# Fitting a minibinder to a thermostable hemolysin

The surface covered here belongs to a thermostable hemolysin from Sphingomonadaceae, possibly one domain of a larger protein. It combines hydrophobic patches on several helices with a short loop and an arginine-rich tail. A 69-residue minibinder lies across it, mainly using its fourth helix.

Target: MKTDVREFVSHRFDEAHSATPYLDYPHWNTVSNGRAQPAAALGYREAAAGPLFLEAYLSRPIEGVVSEAFGRDVARSSIVEIGCLASLPSAALVKLWSQTATALASSHQIVVATLTRPLRSMFARLALPVVELADAKRELVHDPDAWGSYYDMDPVVCAGDIAAGIAALARFTDRAVRS

Starting binder: MTDEEIEKLSKKDKDELIEFLKKNPGDIKEIYDYAKKKLEERGGSEEEFEKLLDFYVVALMADSGLDKQ

The predicted pose of the binder on its target:
Amino acid sequence: MKTDVREFVSHRFDEAHSATPYLDYPHWNTVSNGRAQPAAALGYREAAAGPLFLEAYLSRPIEGVVSEAFGRDVARSSIVEIGCLASLPSAALVKLWSQTATALASSHQIVVATLTRPLRSMFARLALPVVELADAKRELVHDPDAWGSYYDMDPVVCAGDIAAGIAALARFTDRAVRS
Amino acid sequence: MTDEEIEKLSKKDKDELIEFLKKNPGDIKEIYDYAKKKLEERGGSEEEFEKLLDFYVVALMADSGLDKQ
């Protein structure tokens, strides 16, 4: 992880929530502005590699919860967790989501993430299809005080089909000649 | 909304756009769809389409409360 991305994410969480999240994701994506400075960033981890952070909010493993919600068997190896999403107010947010979904689509089917109420509203406004799985209750995490006011934003564990997300975002990333 | 109103929106900086949307809290998608269609009809540049997308995302973030998160 580049130091400027860690500083960017830490600053955004501190500013938004007075929070100091753990920046321990093994993989990171960023979208930079025209001066090579981060404008949006997120971390992700594969469910096959070990426990997910958001599994702390669940009474059973993520693959069981996702399989039930989607009405089909979803292998744990096809699931990826996204977290530590930070963005300046800019189109970089949408570009980041599209870029990340495209990169993950070759090897994974489902993204899971804990989404605050503002993020869920944004997903709805963009017609990004997500399914709500469980409330992200503050008392279920190890160090809830580290999250500041984050839980005042009513976070919910959500899941989305990666291919469906790519399709929904295509209208914003494809050139105007296509409908 | 009118072609003149859309032209004025395309020239605003981000702070001016946020203030405009606070005073006009509806139809962000309608404004975007109409402006995109007008740019397509006149052969808008890549920079103009990117500015329009940026306007749309910033407006949605402000409306959702995400611009402060």
């Amino acid at each position: 992880m580049k130091t400027d991305v860690r500083e960017f994410v830490s600053h955004r969480f501190d500013e938004a929530h007075s929070a100091t999240p753990y920046l321990d994701y093994p993989h990171w994506n960023t979208v930079s502005n025209g001066r090579a400075q981060p404008a949006a960033a997120l971390g992700y981890r594969e469910a096959a590699a070990g426990p997910l952070f958001l599994e702390a909010y669940l009474s059973r493993p993520i693959e069981g919860v996702v399989s039930e919600a989607f009405g089909r068997d979803v292998a744990r190896s096809s699931i990826v967790e996204i977290g530590c999403l930070a963005s300046l107010p800019s189109a970089a947010l949408v570009k980041l989501w599209s870029q990340t979904a495209t990169a993950l689509a070759s090897s994974h089917q489902i993204v899971v993430a804990t989404l605050t109420r503002p993020l869920r509203s944004m997903f709805a406004r963009l017609a990004l299809p997500v399914v709500e799985l469980a409330d992200a209750k503050r008392e279920l995490v190890h160090d809830p005080d580290a999250w500041g006011s984050y839980y005042d934003m009513d976070p919910v564990v959500c899941a989305g089909d990666i291919a469906a997300g790519i399709a929904a975002l295509a209208r914003f990333t494809d050139r105007a000649v296509r409908s | 909304m009118t072609d003149e109103e859309i032209e004025k929106l395309s020239k605003k900086d981000k702070d001016e756009l946020i203030e405009f949307l606070k005073k006009n809290p509806g139809d962000i998608k309608e404004i975007y769809d109409y402006a995109k269609k007008k740019l397509e009809e006149r052969g808008g540049s890549e920079e103009e389409f990117e500015k329009l997308l940026d306007f749309y995302v910033v407006a949605l973030m402000a409306d959702s409360g995400l611009d402060k998160q």

All structures and shifts in binding described here are computed, and none has been checked by measurement. Each design changes the running best, initially the starting binder, and is compared with it.

## 1. E50D and V57N

On the binder's fourth helix, E50 grazes target K95, while V57 nestles against target S90, A91 and V94. If both changes were made, binding would probably be compromised.

D50 finds no lasting partner, and N57 keeps only A91. A polar amide likely suits this largely nonpolar patch poorly, though the shorter acid may share the blame.

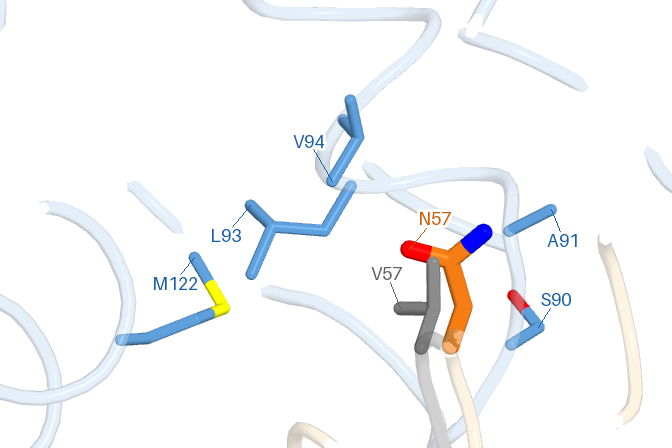
V57N beside target S90, A91, L93, V94 and M122, with the old side chain gray, the new one orange and the target's residues blue. Each close-up shows one of several predicted models, with close polar atoms joined by dashes; a bond that most other predictions lack is treated as absent in the text.

## 2. L39F

L39, on the binder's third helix, makes no persistent contact with the target. Introduced into the binder, L39F gives a predicted affinity that is sharply reduced.

The variant cannot be placed reliably on the target, and the contacts do not explain why.

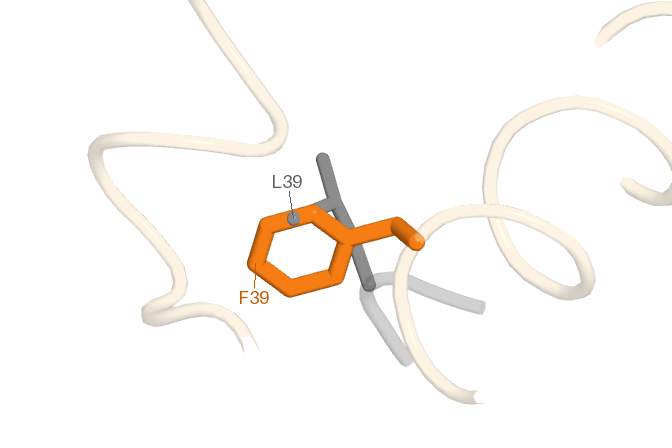
L39F, with no target residue near enough to draw.

## 3. E40F and D67N

Binder E40, on the third helix, brushes target A176, and D67, in the binder's closing loop, brushes target P89. With both changes installed, the binder is expected to prove equivalent.

F40 rests against target R175, A176 and V177, and N67 against P89, but binder S64 loses its hydrogen bond to target S121. Gains and losses may cancel. The starting binder remains the running best.

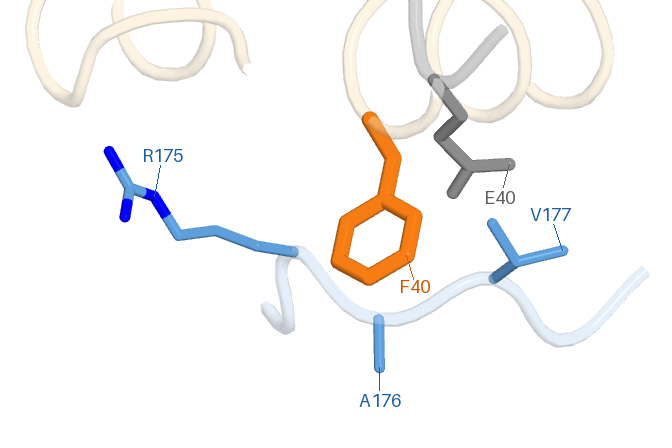
E40F beside target R175, A176 and V177.

## 4. Y56L and L60E

On the binder's fourth helix, Y56 leans on target F172, and L60 sits against target M122, R125 and L126. When both changes are introduced, the modelled complex is much weaker.

No dependable binding arrangement emerges. Losing an aromatic partner for F172 could be costly, as could pushing a charge against methionine and leucine.

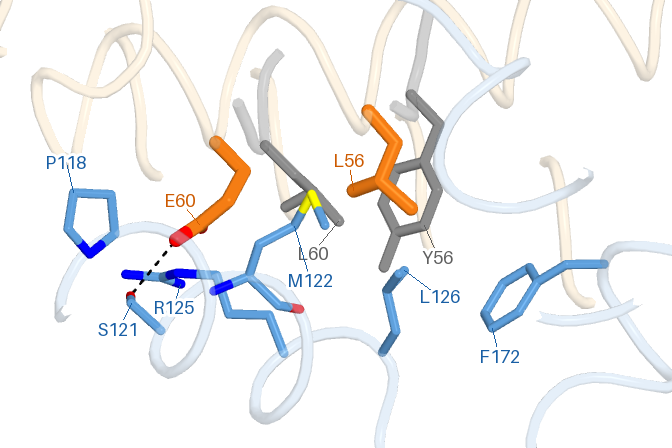
L60E and Y56L with target P118, S121, M122, R125, L126 and F172.

## 5. E40F and F49D

Binder E40 only skims target A176, and F49, on the fourth helix, has no regular target partner. The complex bearing both changes is likely tighter than with the running best.

F40 now meets target R171, F172 and R178, while D49 forms salt bridges with R175 and R178. Binder L39 and R42 also reach the tail, although Y32 leaves target F172, K36 loses its hydrogen bond to R171, and E46 its salt bridge to R175.

An acid suits this basic stretch. Since E40F brought no net gain in design 3, D49 may be decisive, but the two could work together. Both are carried forward.

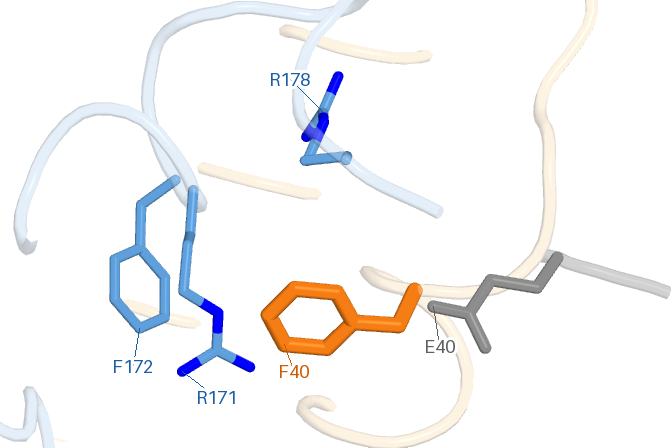
E40F near target R171, F172 and R178, with the old binder laid onto the new pose.

## 6. D54E and D63Y

On the binder's fourth helix, D54 touches target A91 and hydrogen-bonds to its backbone, while D63 forms a salt bridge with target R125. The model's output for the pair is improved binding.

E54 keeps the backbone bond and reaches target S90. Y63 lies against R125, which gains a hydrogen bond from binder S64. Aromatic rings often pair well with arginine, perhaps outweighing the lost salt bridge here. Both changes join the running best.

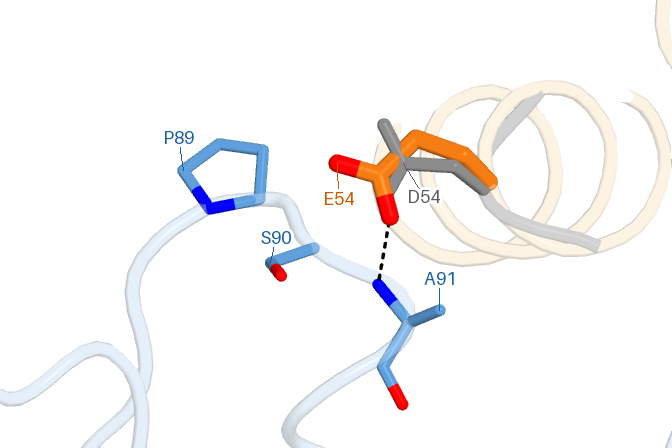
D54E beside target P89, S90 and A91.

## 7. E54D

Binder E54 touches target S90 and bonds to the A91 backbone. If it were returned to aspartate, binding would probably be about the same.

D54 makes the same hydrogen bond, so either acid seems to serve. This points to D63Y as the main source of the gain in design 6. The running best keeps E54.

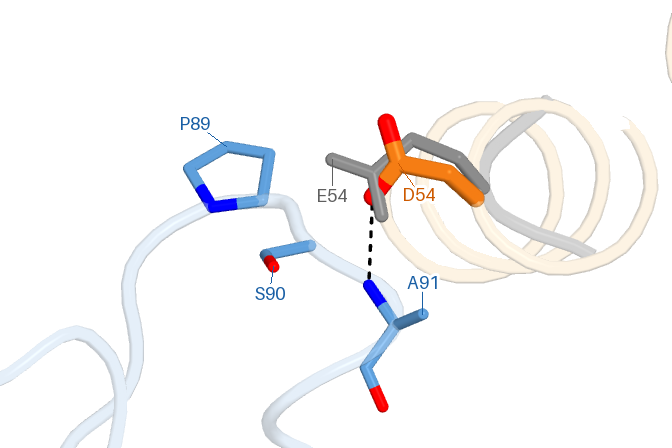
E54D beside target P89, S90 and A91.

## 8. E54F

The same binder glutamate, set against target S90 and bonded to A91, now becomes aromatic. Introduced into the binder, E54F gives a computed affinity that is severely compromised.

F54 still touches S90 but cannot replace the hydrogen bond. Backbone bonds between binder K14 and target P89, and between binder S45 and target R175, also vanish. The site appears to need a hydrogen-bond acceptor, which both acids supply.

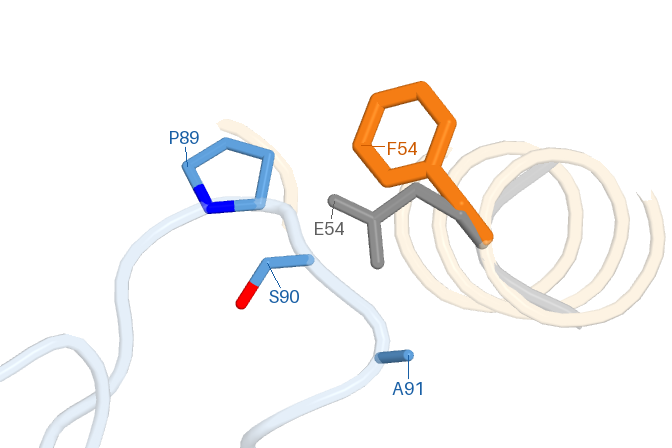
E54F beside target P89, S90 and A91.

## 9. E50Q and L53K

In the running best, binder E50 forms a salt bridge with target K95, and L53 spans target A91 and F172. With both changes installed, the binder is predicted to prove far inferior.

Its position on the target becomes uncertain. Plausibly, removing an acid and putting lysine into a hydrophobic contact both work against a surface that is already basic.

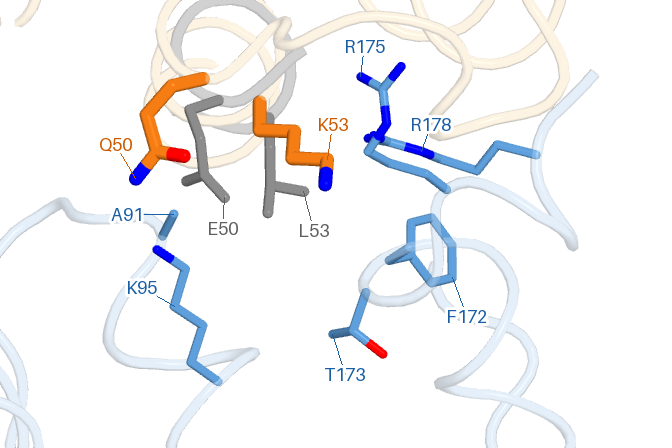
L53K and E50Q, laid onto the earlier design's pose, with target A91, K95, F172, T173, R175 and R178.

## 10. Y56D

Binder Y56 rests against target F172. When Y56D is introduced, the predicted complex is far weaker.

The model settles on no trustworthy placement. A short, charged side chain is probably a poor substitute for a ring beside phenylalanine. This fits design 4, which also removed the tyrosine.

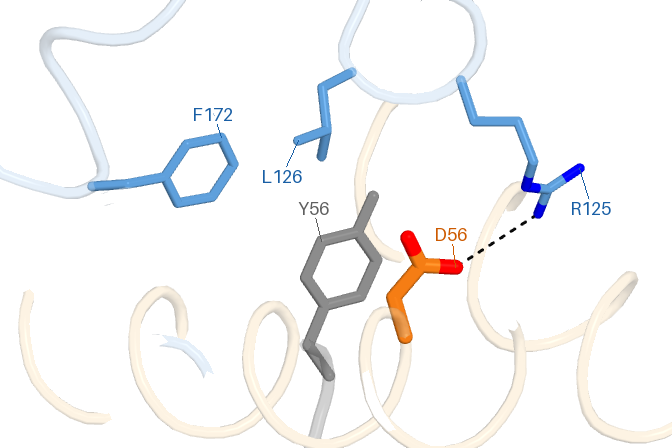
Y56D near target R125, L126 and F172.

## 11. L39F and L60Y

Binder L39 now touches target F172 and R178, while L60 still contacts M122, R125 and L126. The complex bearing both changes is likely much looser than with the running best.

No clear docking arrangement is found. Tyrosine may crowd the site that leucine fills, but L39F was damaging alone in design 2, so L60Y cannot be singled out.

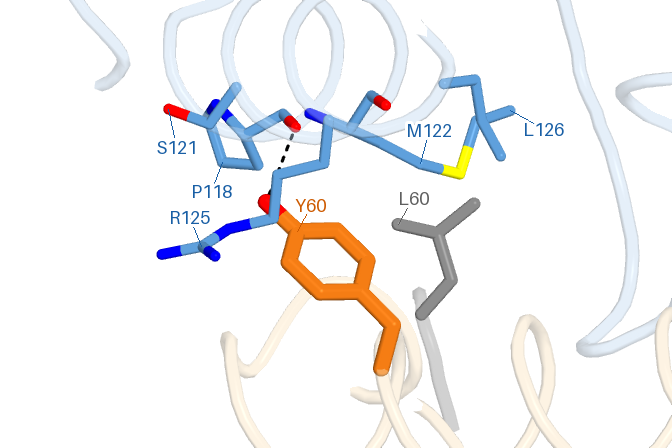
L60Y near target P118, S121, M122, R125 and L126.

## 12. L39W

Binder L39, lying against target F172 and R178, becomes tryptophan. The model's output for L39W is stronger binding.

W39 keeps the F172 contact. Binder F40 reaches target S179, and R42 gains hydrogen bonds with V177 and R178, while S45 loses its bond to R175 and D49 draws away from R178. The larger ring may help reseat the target's tail, though the contacts do not show why phenylalanine fares so differently. W39 is carried forward.

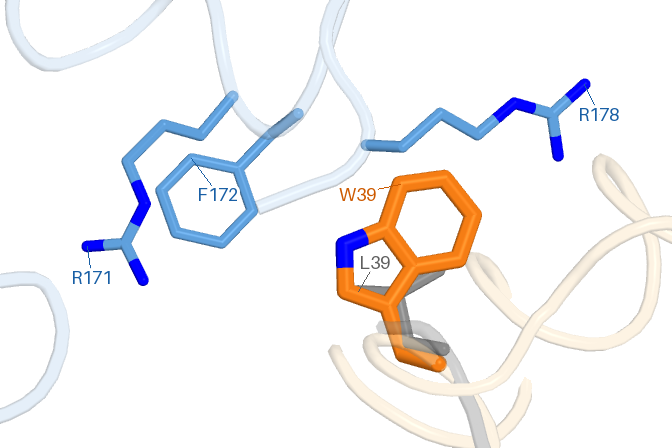
L39W beside target R171, F172 and R178.

## 13. D49M and E54F

Binder D49 forms a salt bridge with target R175, and E54 hydrogen-bonds to target S90 and A91. If both changes were made, binding would probably be badly compromised.

The variant has no convincing fit to the target. Neither replacement can reproduce those polar links, but E54F alone was costly in design 8, leaving the effect of D49M unknown.

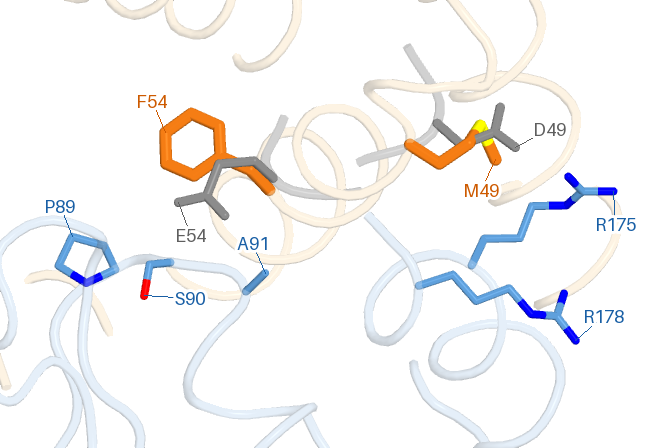
E54F and D49M with target P89, S90, A91, R175 and R178.

## 14. K14E and L53V

K14, on the binder's second helix, lightly touches target P89 and S90, and binder L53 sits against target A91. Introduced together, the changes give a predicted affinity that is lower.

E14 hydrogen-bonds to S90 and the A91 backbone, but V53 hardly reaches A91 or F172. Binder F40 also loses target F172 and S179, and R42 loses V177. The shorter valine may cost more than the new bonds repay, though neither change is tested alone.

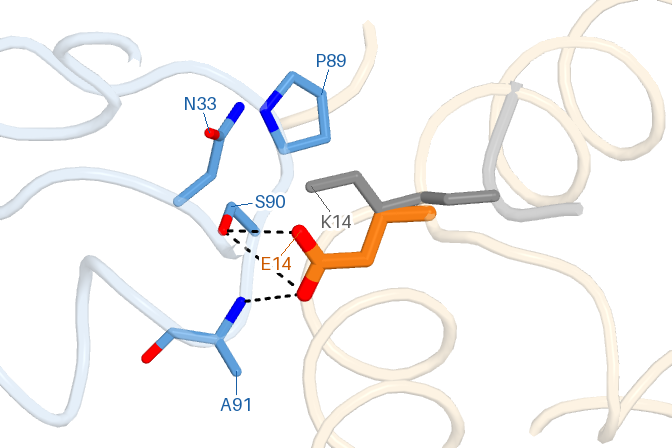
K14E with target N33, P89, S90 and A91.

## 15. M61Q and G65F

Binder M61, on the fourth helix, tucks against target P89, L93 and M122, while G65, in the following loop, skims target P118. With both changes installed, the binder is expected to prove inferior.

Q61 gains a hydrogen bond to the S90 backbone but gives up P89, and F65 still only grazes P118. Binder L66 loses target P118 and L119, and E54 loses its S90 bond. Reduced hydrophobic contact is a likely cause, and either change could contribute.

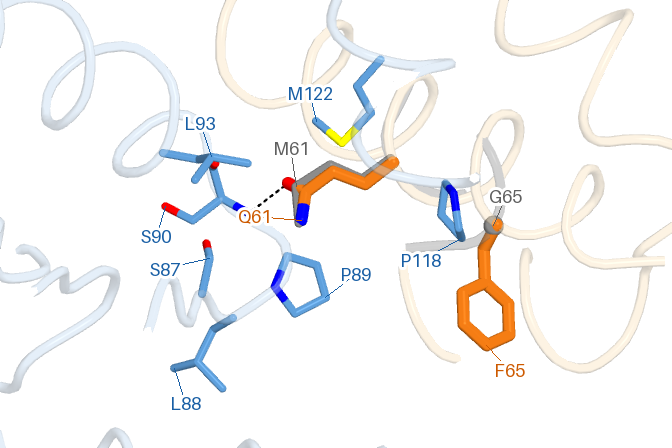
M61Q and G65F with target S87, L88, P89, S90, L93, P118 and M122.

## What this target wants

The best design overall is design 12, carrying L39W, E40F, F49D, D54E and D63Y. It is predicted to bind far better than the starting binder, with a confidently modelled interface.

Final binder: MTDEEIEKLSKKDKDELIEFLKKNPGDIKEIYDYAKKKWFERGGSEEEDEKLLEFYVVALMAYSGLDKQ

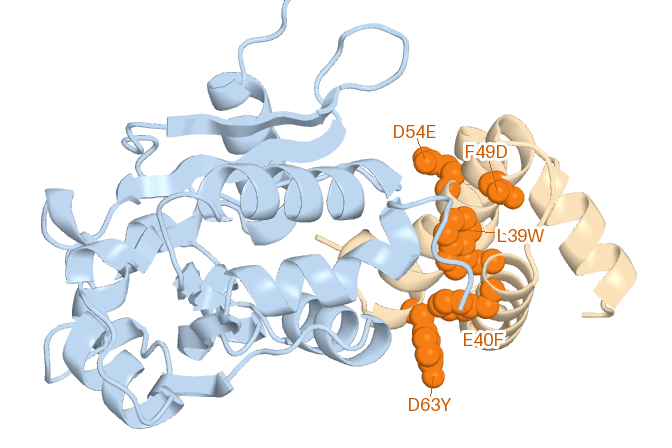
The final complex, with the target pale blue, the binder pale orange and the side chains that differ from the start as orange spheres.

The predictions favor a hydrophobic face on the binder's fourth helix: L53 and V57 at target A91, L60 at M122 and L126, and M61 at P89 and L93, with L66 extending it to P118 and L119. They favor binder aromatics W39, F40 and Y56 around target F172, and Y63 against R125. Acids belong along the edge, with binder D49 facing target R175, E50 facing K95, and either glutamate or aspartate at 54 bonding to the A91 backbone.

They argue against phenylalanine at binder positions 39 and 54, and against aspartate at 56. Polar or shorter replacements along the hydrophobic face also look unfavorable, although that evidence comes mostly from paired changes.